User: I have a nanobody designed against a type 1 pili tip component.

Target sequence: MNIKQLITQWDSMPKMDAEGVEVCFKISRQNMASIEAISELYPGLSTETVISQLLATALSSYQEALPYVPGEKVVAEDELGDPIFEDVGLTPRYLELVRKHAQL

Starting design: DVQLVESGGGLVQAGGSLRVSCAASGRTISDYSVGWFRQAPGKEREFVAAILRIDDSKYYADSVKGRFTISRDSAKNTVYLQMNSLKPEDTAVYYCAANLTTRPQLLVYDLAYDYWGQGTQVTVSS

Folding the sequences together gives this model.
Amino acid sequence: MNIKQLITQWDSMPKMDAEGVEVCFKISRQNMASIEAISELYPGLSTETVISQLLATALSSYQEALPYVPGEKVVAEDELGDPIFEDVGLTPRYLELVRKHAQL
Amino acid sequence: DVQLVESGGGLVQAGGSLRVSCAASGRTISDYSVGWFRQAPGKEREFVAAILRIDDSKYYADSVKGRFTISRDSAKNTVYLQMNSLKPEDTAVYYCAANLTTRPQLLVYDLAYDYWGQGTQVTVSS
Repeated sequence: MNIKQLITQWDSMPKMDAEGVEVCFKISRQNMASIEAISELYPGLSTETVISQLLATALSSYQEALPYVPGEKVVAEDELGDPIFEDVGLTPRYLELVRKHAQL
Repeated sequence: DVQLVESGGGLVQAGGSLRVSCAASGRTISDYSVGWFRQAPGKEREFVAAILRIDDSKYYADSVKGRFTISRDSAKNTVYLQMNSLKPEDTAVYYCAANLTTRPQLLVYDLAYDYWGQGTQVTVSS
């Protein structure tokens, strides 16, 4: 999900509470000012919700930005018979690591 | 969120045909990339076929290319897998899954899919 999709979601969603892991860290004054401005533009979104959903969007963008590194093994073909090669870059490993840390 | 329900599994003789369906509710199936995966007892789940959300391009595992056809019927909010020339090694539970990727190479990775059906059993007798 990208930022445009997230903004559309915020326009159409009622007030939400997120469940998750509690984390404590420092945010720059400029970033916090931007977060507070977003919370004022969208009543019903707490600053915590804005931070949480922006982080989710940024992580999704990170995943989408990982380069495809085609290996030698063919794992699928399209309708024209053109091969889809195994991704030997970071994406499959990243997905595995996300699953590992999500599973307790 | 989209909910997915597979149907159409059953017992069929080798060389026969079967069509399994993936019906969506809660959301429009055309907004999603949809993949079919299968898992035989004692084996890892494997990619079968997928249809990409942005252009309906279709992708097949080598083991099923030329025998299986994936299609989307937006009016029925359903994705189909037509399975022809079935072999005993096609015996498995067939799962449909959905995600929002536009990258074809991600369609083969079950970990990239956010929504899953509960599966339908296909058994091919020799």

How does it sit?

Advisor: The structures and binding changes discussed here are all computational predictions, with no lab measurement behind them. Numbering runs sequentially along each chain, without an antibody scheme.

The binder's CDR2 and adjoining framework meet an acidic stretch of the target. Binder Tyr60 pairs backbones with target Glu77, while binder Lys58 and Lys65 form salt bridges to Glu79 and Glu77, respectively. CDR3 reaches across the target's Glu64, Tyr68 and Val75 to the helix carrying Leu95 and Arg99.

User: Binder Tyr59, in CDR2, rests against target Asp78 and Ile84. What does Y59H do?

Advisor: Predicted affinity is about the same, so the starting design remains the parent, the best so far on which each variant is built. His59 meets the same residues, suggesting that a smaller ring can stand in.

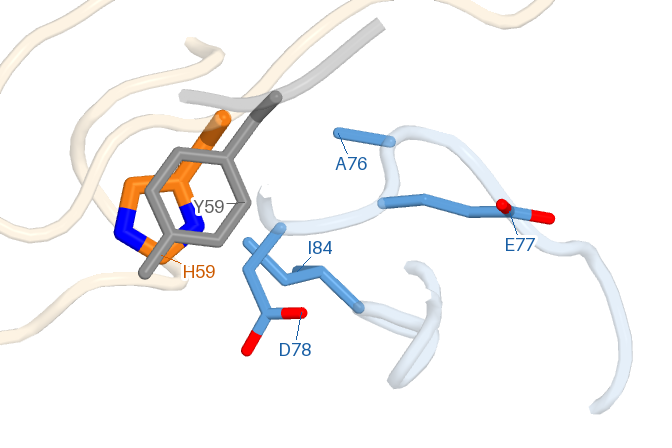
Y59H beside target Ala76, Glu77, Asp78 and Ile84, with the old side chain gray, the new one orange and target residues blue. Here and below, any dashes link polar atoms that lie close in one sampled model; the text counts only contacts that most of the models share.

User: What about K58E+R103W+L111Q? Besides Lys58's salt bridge, this involves CDR3's Arg103, hydrogen-bonded to the backbone of target Glu64 and Leu66, and Leu111, which lies along target Leu95, Glu96 and Arg99.

Advisor: This variant is predicted to bind more weakly. Glu58 keeps the backbone pairing with target Glu79 but replaces the salt bridge with like charges. Trp103 loses the hydrogen bonds, and Gln111 retains only Leu95. Any of these could contribute.

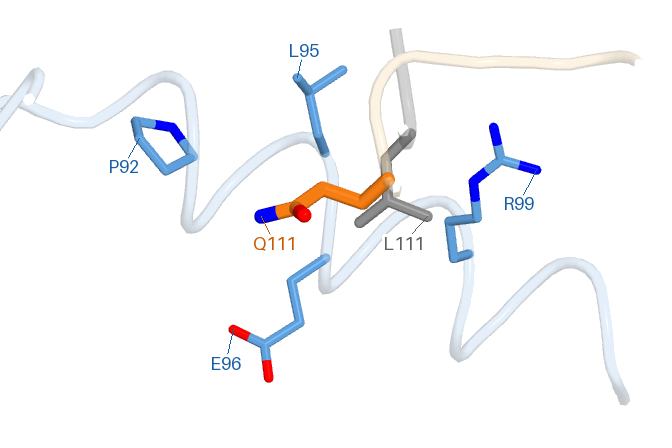
L111Q with target Pro92, Leu95, Glu96 and Arg99.

User: Leu106 in CDR3 just grazes target Thr91. How does L106K fare?

Advisor: It is expected to enhance affinity and becomes the parent. Lys106 lies against target Glu64 and hydrogen-bonds to Thr91 and the Gln63 backbone, while binder Thr102 gains hydrogen bonds to Glu64. A long, positively charged donor probably suits this polar site better than leucine does.

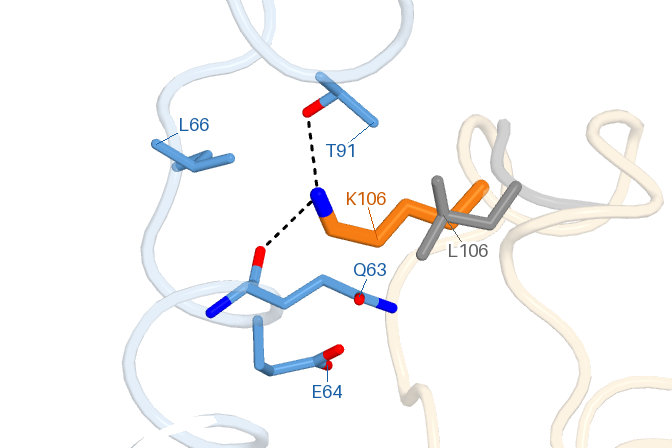
L106K with target Gln63, Glu64, Leu66 and Thr91.

User: Next is T102A+L111G+A112V, all in CDR3. Thr102 bonds to target Glu64 through side chain and backbone, Leu111 still lines the helix, and Ala112 brushes target Gln63 and Leu95.

Advisor: The variant is predicted to bind more tightly, and all three edits carry forward. Ala102 keeps only the backbone bond, while Gly111 and Val112 make marginal contact. Binder Lys106 adds hydrogen bonds to the target's Gln63 side chain and Leu66 backbone. The loop may settle better, though no single edit can be credited.

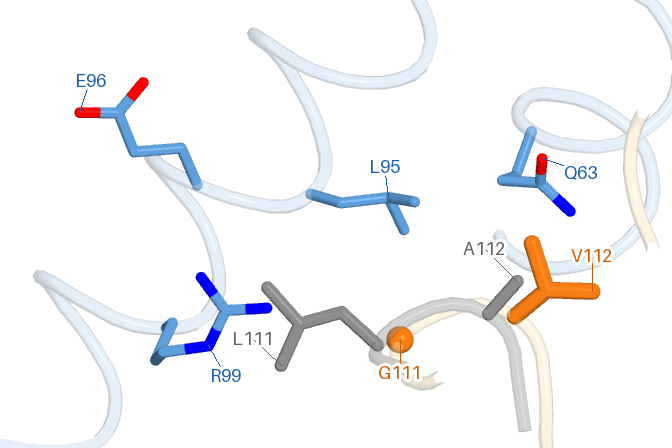
L111G and A112V with target Gln63, Leu95, Glu96 and Arg99.

User: So Lys106 now engages target Gln63, Glu64, Leu66 and Thr91. What happens with K106G?

Advisor: That is expected to reduce affinity. Gly106 has no lasting contact, and binder Ala102 loses its bond to target Glu64. The lysine seems to secure the neighboring loop as well as its own site.

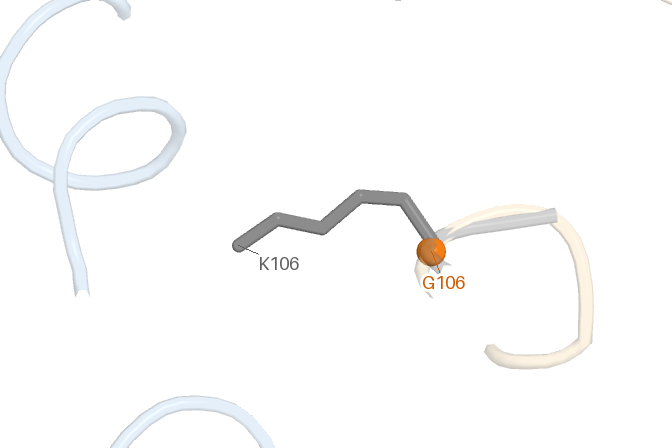
K106G, with the old binder laid onto the new pose and no target residue near enough to draw.

User: And Y59F+T101N+D110Y? Tyr59 sits on target Asp78 and Ile84. In CDR3, Thr101 hydrogen-bonds to target Glu64 and Asp110 forms a salt bridge with target Arg99.

Advisor: Weaker binding is predicted. Phe59 keeps the same partners, Asn101 switches to target Gln5, and Tyr110 rests on Arg99 with a hydrogen bond. Binder Ala102 and Arg103 also lose contacts with Glu64, so a looser hold there is a possible cause.

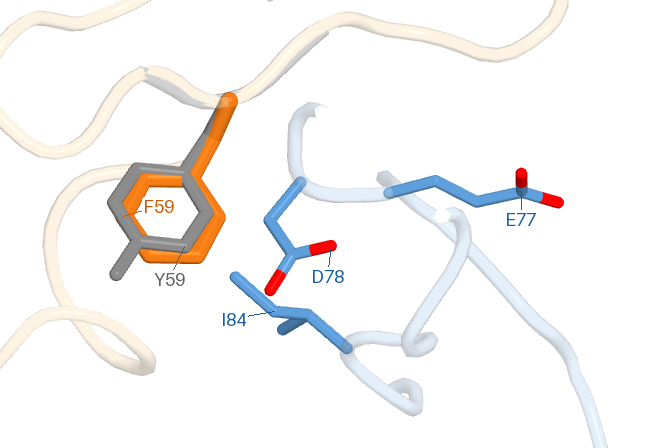
Y59F with target Glu77, Asp78 and Ile84, the old binder laid onto the new pose.

User: CDR3's Tyr109 nestles against target Asp87 and Leu95 and hydrogen-bonds to the Asp87 backbone. What does Y109V do?

Advisor: It is expected to reduce affinity sharply. Val109 hardly reaches Leu95, and binder Lys58 and Lys106 lose hydrogen bonds to the target backbone. Valine is hydrophobic but presumably too short, and it has no hydroxyl to donate a bond.

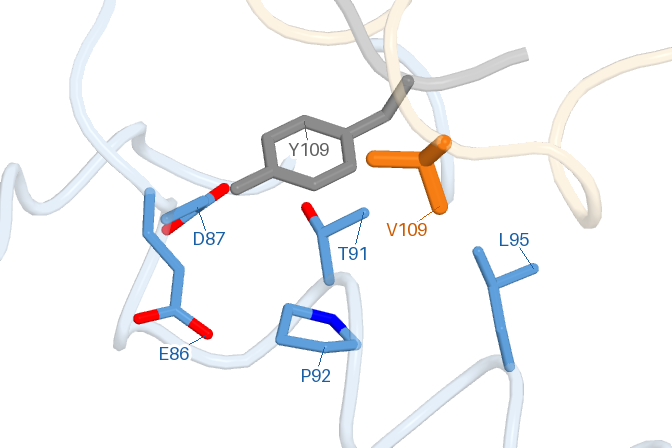
Y109V with target Glu86, Asp87, Thr91, Pro92 and Leu95.

User: Consider S57R+P104V+Q105K. Ser57 in CDR2 and Pro104 in CDR3 skim target Glu79 and Ile84, respectively, and Gln105 leans on target Tyr68.

Advisor: This one is predicted to bind much more weakly. Arg57 reaches target Asp78, and Val104 and Lys105 keep their predecessors' partners. However, binder Thr101 and Arg103 lose contacts at target Glu64, and Arg103 its bond to Leu66. Removing proline might alter the loop's shape, but that edit is not isolated.

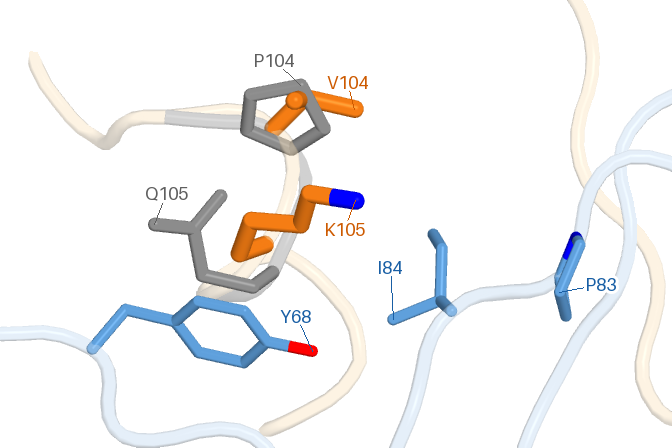
Q105K and P104V with target Tyr68, Pro83 and Ile84.

User: What if Y109A replaces the tyrosine lying on target Asp87 and Leu95?

Advisor: A large drop in affinity is expected. Ala109 only brushes Leu95. With the other contacts holding, this points to the tyrosine side chain itself as the missing support.

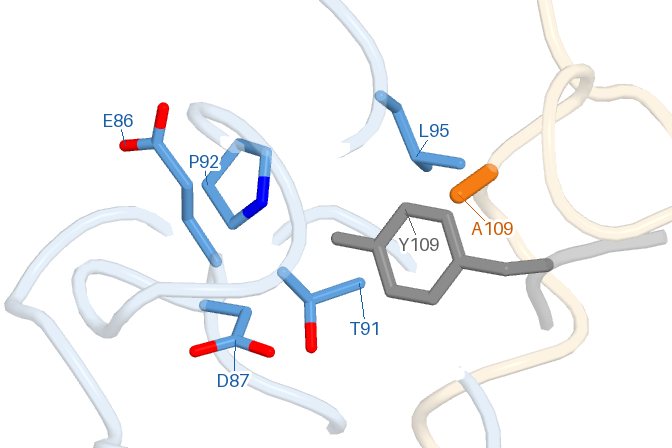
Y109A with target Glu86, Asp87, Thr91, Pro92 and Leu95.

User: K106E reverses the charge of the lysine bonded to target Gln63, Leu66 and Thr91. What follows?

Advisor: The variant is predicted to bind far more weakly. Glu106 scarcely meets Gln63 and Thr91, and binder Ala102 and Arg103 lose contacts with target Glu64. Glutamate cannot donate to backbone carbonyls and probably repels Glu64, which would explain why it costs more than glycine.

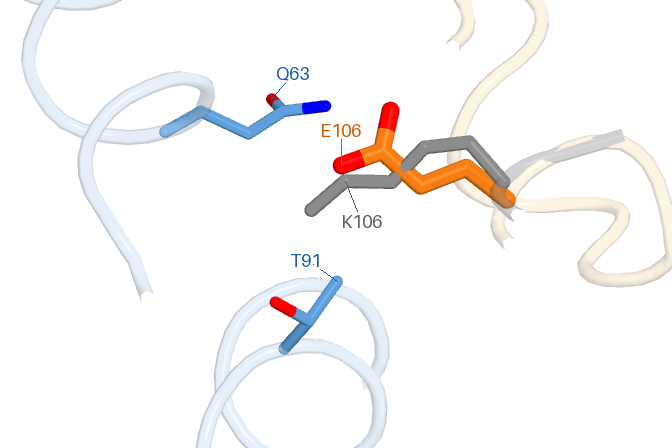
K106E with target Gln63 and Thr91, the old binder laid onto the new pose.

User: How about T101K+R103W+Q105S? Thr101 bonds to target Glu64, Arg103 to the Glu64 and Leu66 backbone, and Gln105 touches target Tyr68.

Advisor: Together they are expected to reduce affinity greatly. Lys101 gains a salt bridge to Glu64 and reaches target Met1 and Ser60, and Ser105 stays on Tyr68. Trp103 rests on Glu64 without arginine's hydrogen bonds, while binder Ala102 and Lys106 lose some of their contacts. The new bridge apparently cannot offset the disrupted network.

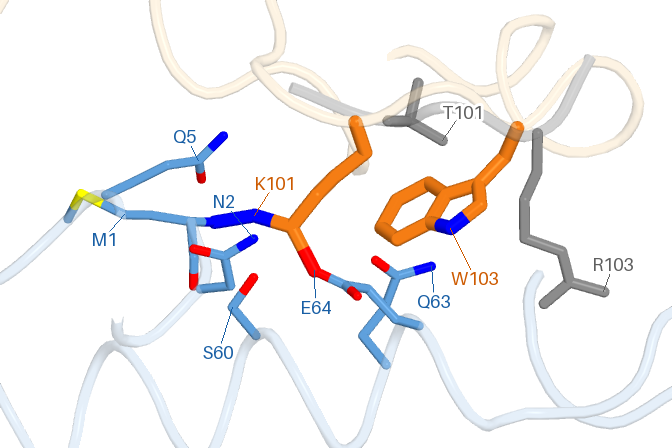
R103W and T101K with target Met1, Asn2, Gln5, Ser60, Gln63 and Glu64, the old binder laid onto the new pose.

User: A102T+K106G+D110P involves Ala102's backbone bond to target Glu64, Lys106's network and Asp110's bridge to target Arg99. What is the result?

Advisor: It is predicted to bind more weakly. Thr102 is left at the fringe of Glu64, and neither Gly106 nor Pro110 holds a contact. K106G alone is also unfavorable, so it may account for the loss.

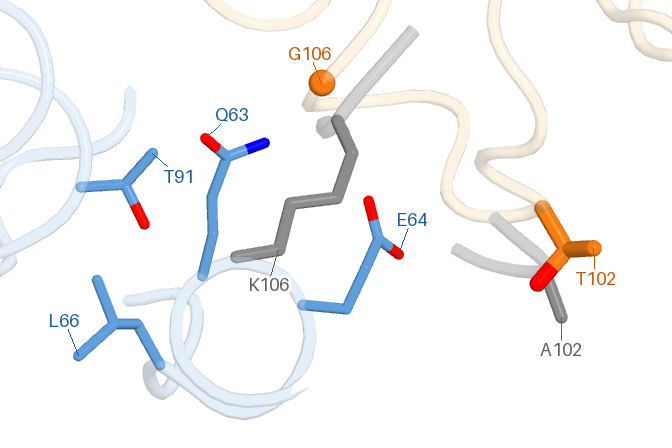
K106G and A102T with target Gln63, Glu64, Leu66 and Thr91.

User: Val108 in CDR3 sits against target Val75. What does V108F change?

Advisor: Affinity is expected to fall. Phe108 spreads over target Val75, Ala76 and Ile84, but binder framework residue Phe47 loses its contact with Ala76. The ring may crowd a space that valine already fits.

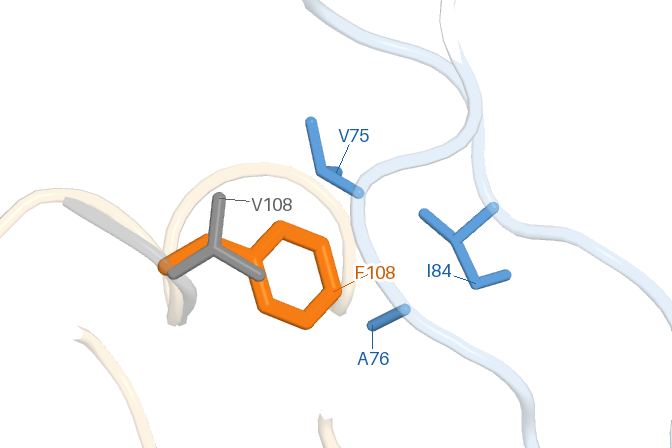
V108F with target Val75, Ala76 and Ile84, the old binder laid onto the new pose.

User: And D110S, at the aspartate paired with target Arg99?

Advisor: Essentially no change in affinity is predicted, and the parent stays. Ser110 makes no stable contact, so the salt bridge seems to add little, perhaps because water competes for those charges.

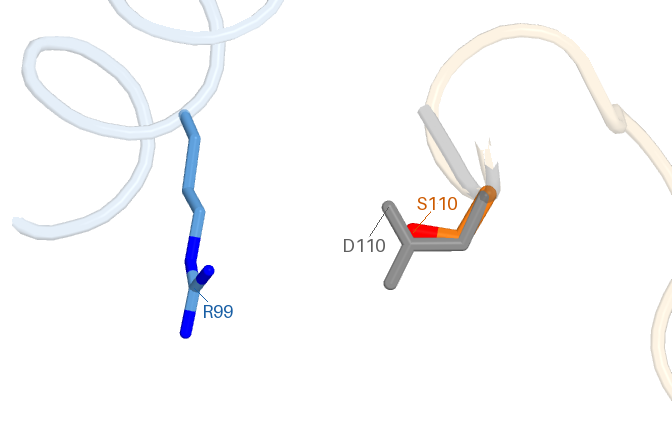
D110S with target Arg99.

User: Take T101A+P104E+Y109W. Thr101 bonds to target Glu64, Pro104 grazes target Ile84, and Tyr109 engages target Asp87 and Leu95.

Advisor: Much weaker binding is predicted. The variant has no reliable modelled placement, so contacts cannot explain the result. Losing Tyr109 is a plausible cause, but the accompanying edits prevent a verdict on tryptophan itself.

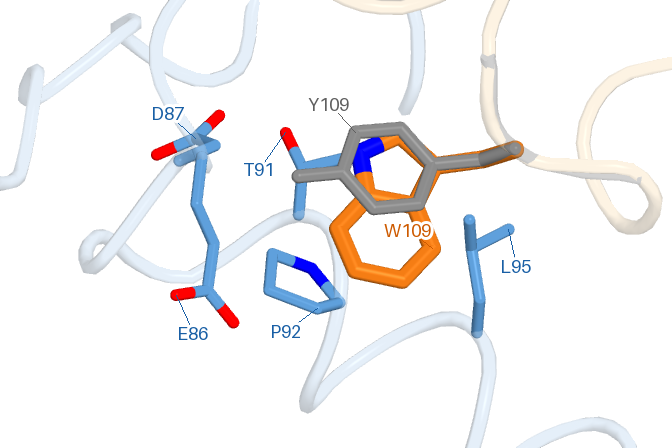
Y109W with target Glu86, Asp87, Thr91, Pro92 and Leu95, the variant laid onto the parent's pose.

User: What about Y109G, removing that side chain from target Asp87 and Leu95 altogether?

Advisor: It is expected to reduce affinity severely. The binder's position is again too uncertain to read contacts from. As with valine and alanine, the likely problem is losing the tyrosine's ring and hydroxyl.

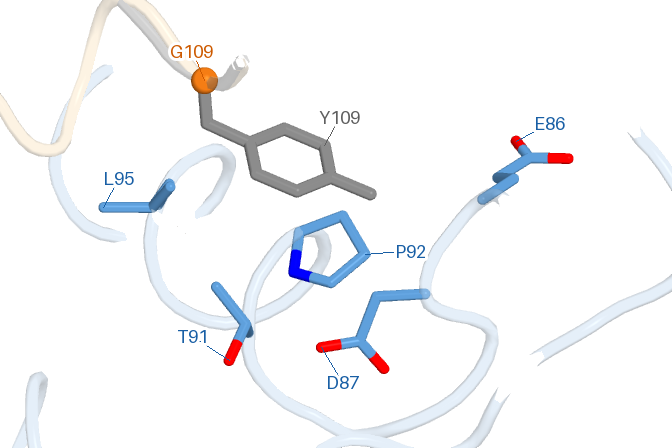
Y109G with target Glu86, Asp87, Thr91, Pro92 and Leu95, the variant laid onto the parent's pose.

User: Back in CDR2, Tyr59 covers target Asp78 and Ile84. How does Y59W compare?

Advisor: It is predicted to bind more tightly and becomes the parent. Trp59 keeps both partners and extends onto target Glu77, although binder Lys58 loses its backbone pairing with Glu79. The broader ring probably covers this strand more fully. Since histidine matches tyrosine, the effect is not simply proportional to size.

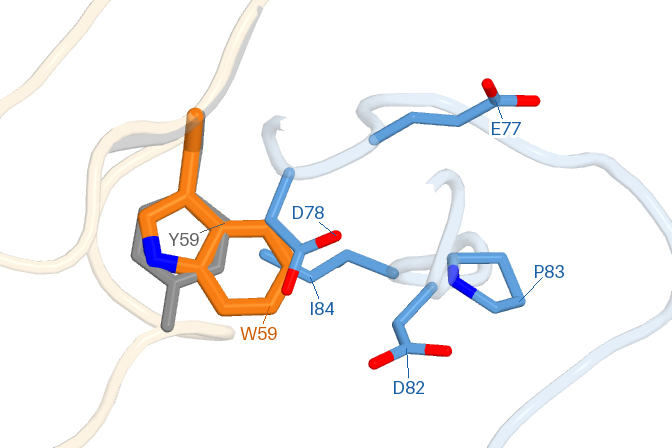
Y59W with target Glu77, Asp78, Asp82, Pro83 and Ile84, the old binder laid onto the new pose.

User: In this parent, Lys106 still engages target Gln63, Glu64, Leu66 and Thr91. What does K106G do here?

Advisor: It is again expected to reduce affinity. Gly106 holds no contact, and binder Tyr32 and Leu100 lose their contacts with target Gln5 and Asn2, respectively. The lysine appears to matter with either ring at position 59.

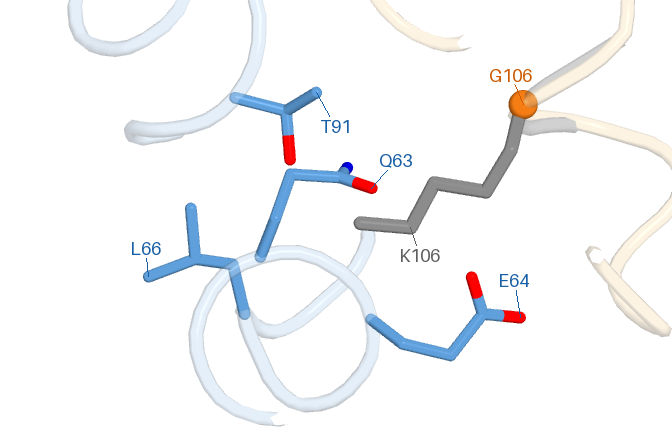
K106G with target Gln63, Glu64, Leu66 and Thr91.

User: Which design is best overall?

Advisor: The one carrying Y59W+T102A+L106K+L111G+A112V. It has a confidently modelled interface and is predicted to bind much more tightly than the start.

Final design: DVQLVESGGGLVQAGGSLRVSCAASGRTISDYSVGWFRQAPGKEREFVAAILRIDDSKWYADSVKGRFTISRDSAKNTVYLQMNSLKPEDTAVYYCAANLTARPQKLVYDGVYDYWGQGTQVTVSS

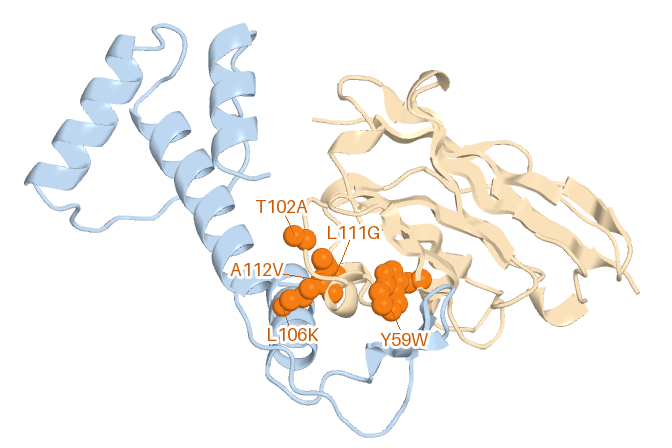
The final complex, with the target pale blue, the binder pale orange and side chains that differ from the start as orange spheres.

User: What does this target want from a binder?

Advisor: The predictions favor tyrosine at binder position 109, spanning target Asp87 and Leu95, and lysine at 106, donating hydrogen bonds around target Gln63, Leu66 and Thr91. Along the acidic strand they favor tryptophan at 59, with binder Tyr60 and Lys65 holding target Glu77, though those two are never varied. Compact valine suits 108. Keeping binder Thr101, Arg103 and Pro104 looks prudent, but that evidence comes only from combined edits, as does the support for Ala102, Gly111 and Val112. The salt bridge from binder Asp110 appears dispensable.

They disfavor small residues at 109, glycine or especially glutamate at 106, and phenylalanine at 108. An added contact or salt bridge does not ensure better predicted affinity, particularly when the hydrogen bonds around target Glu64 are disturbed.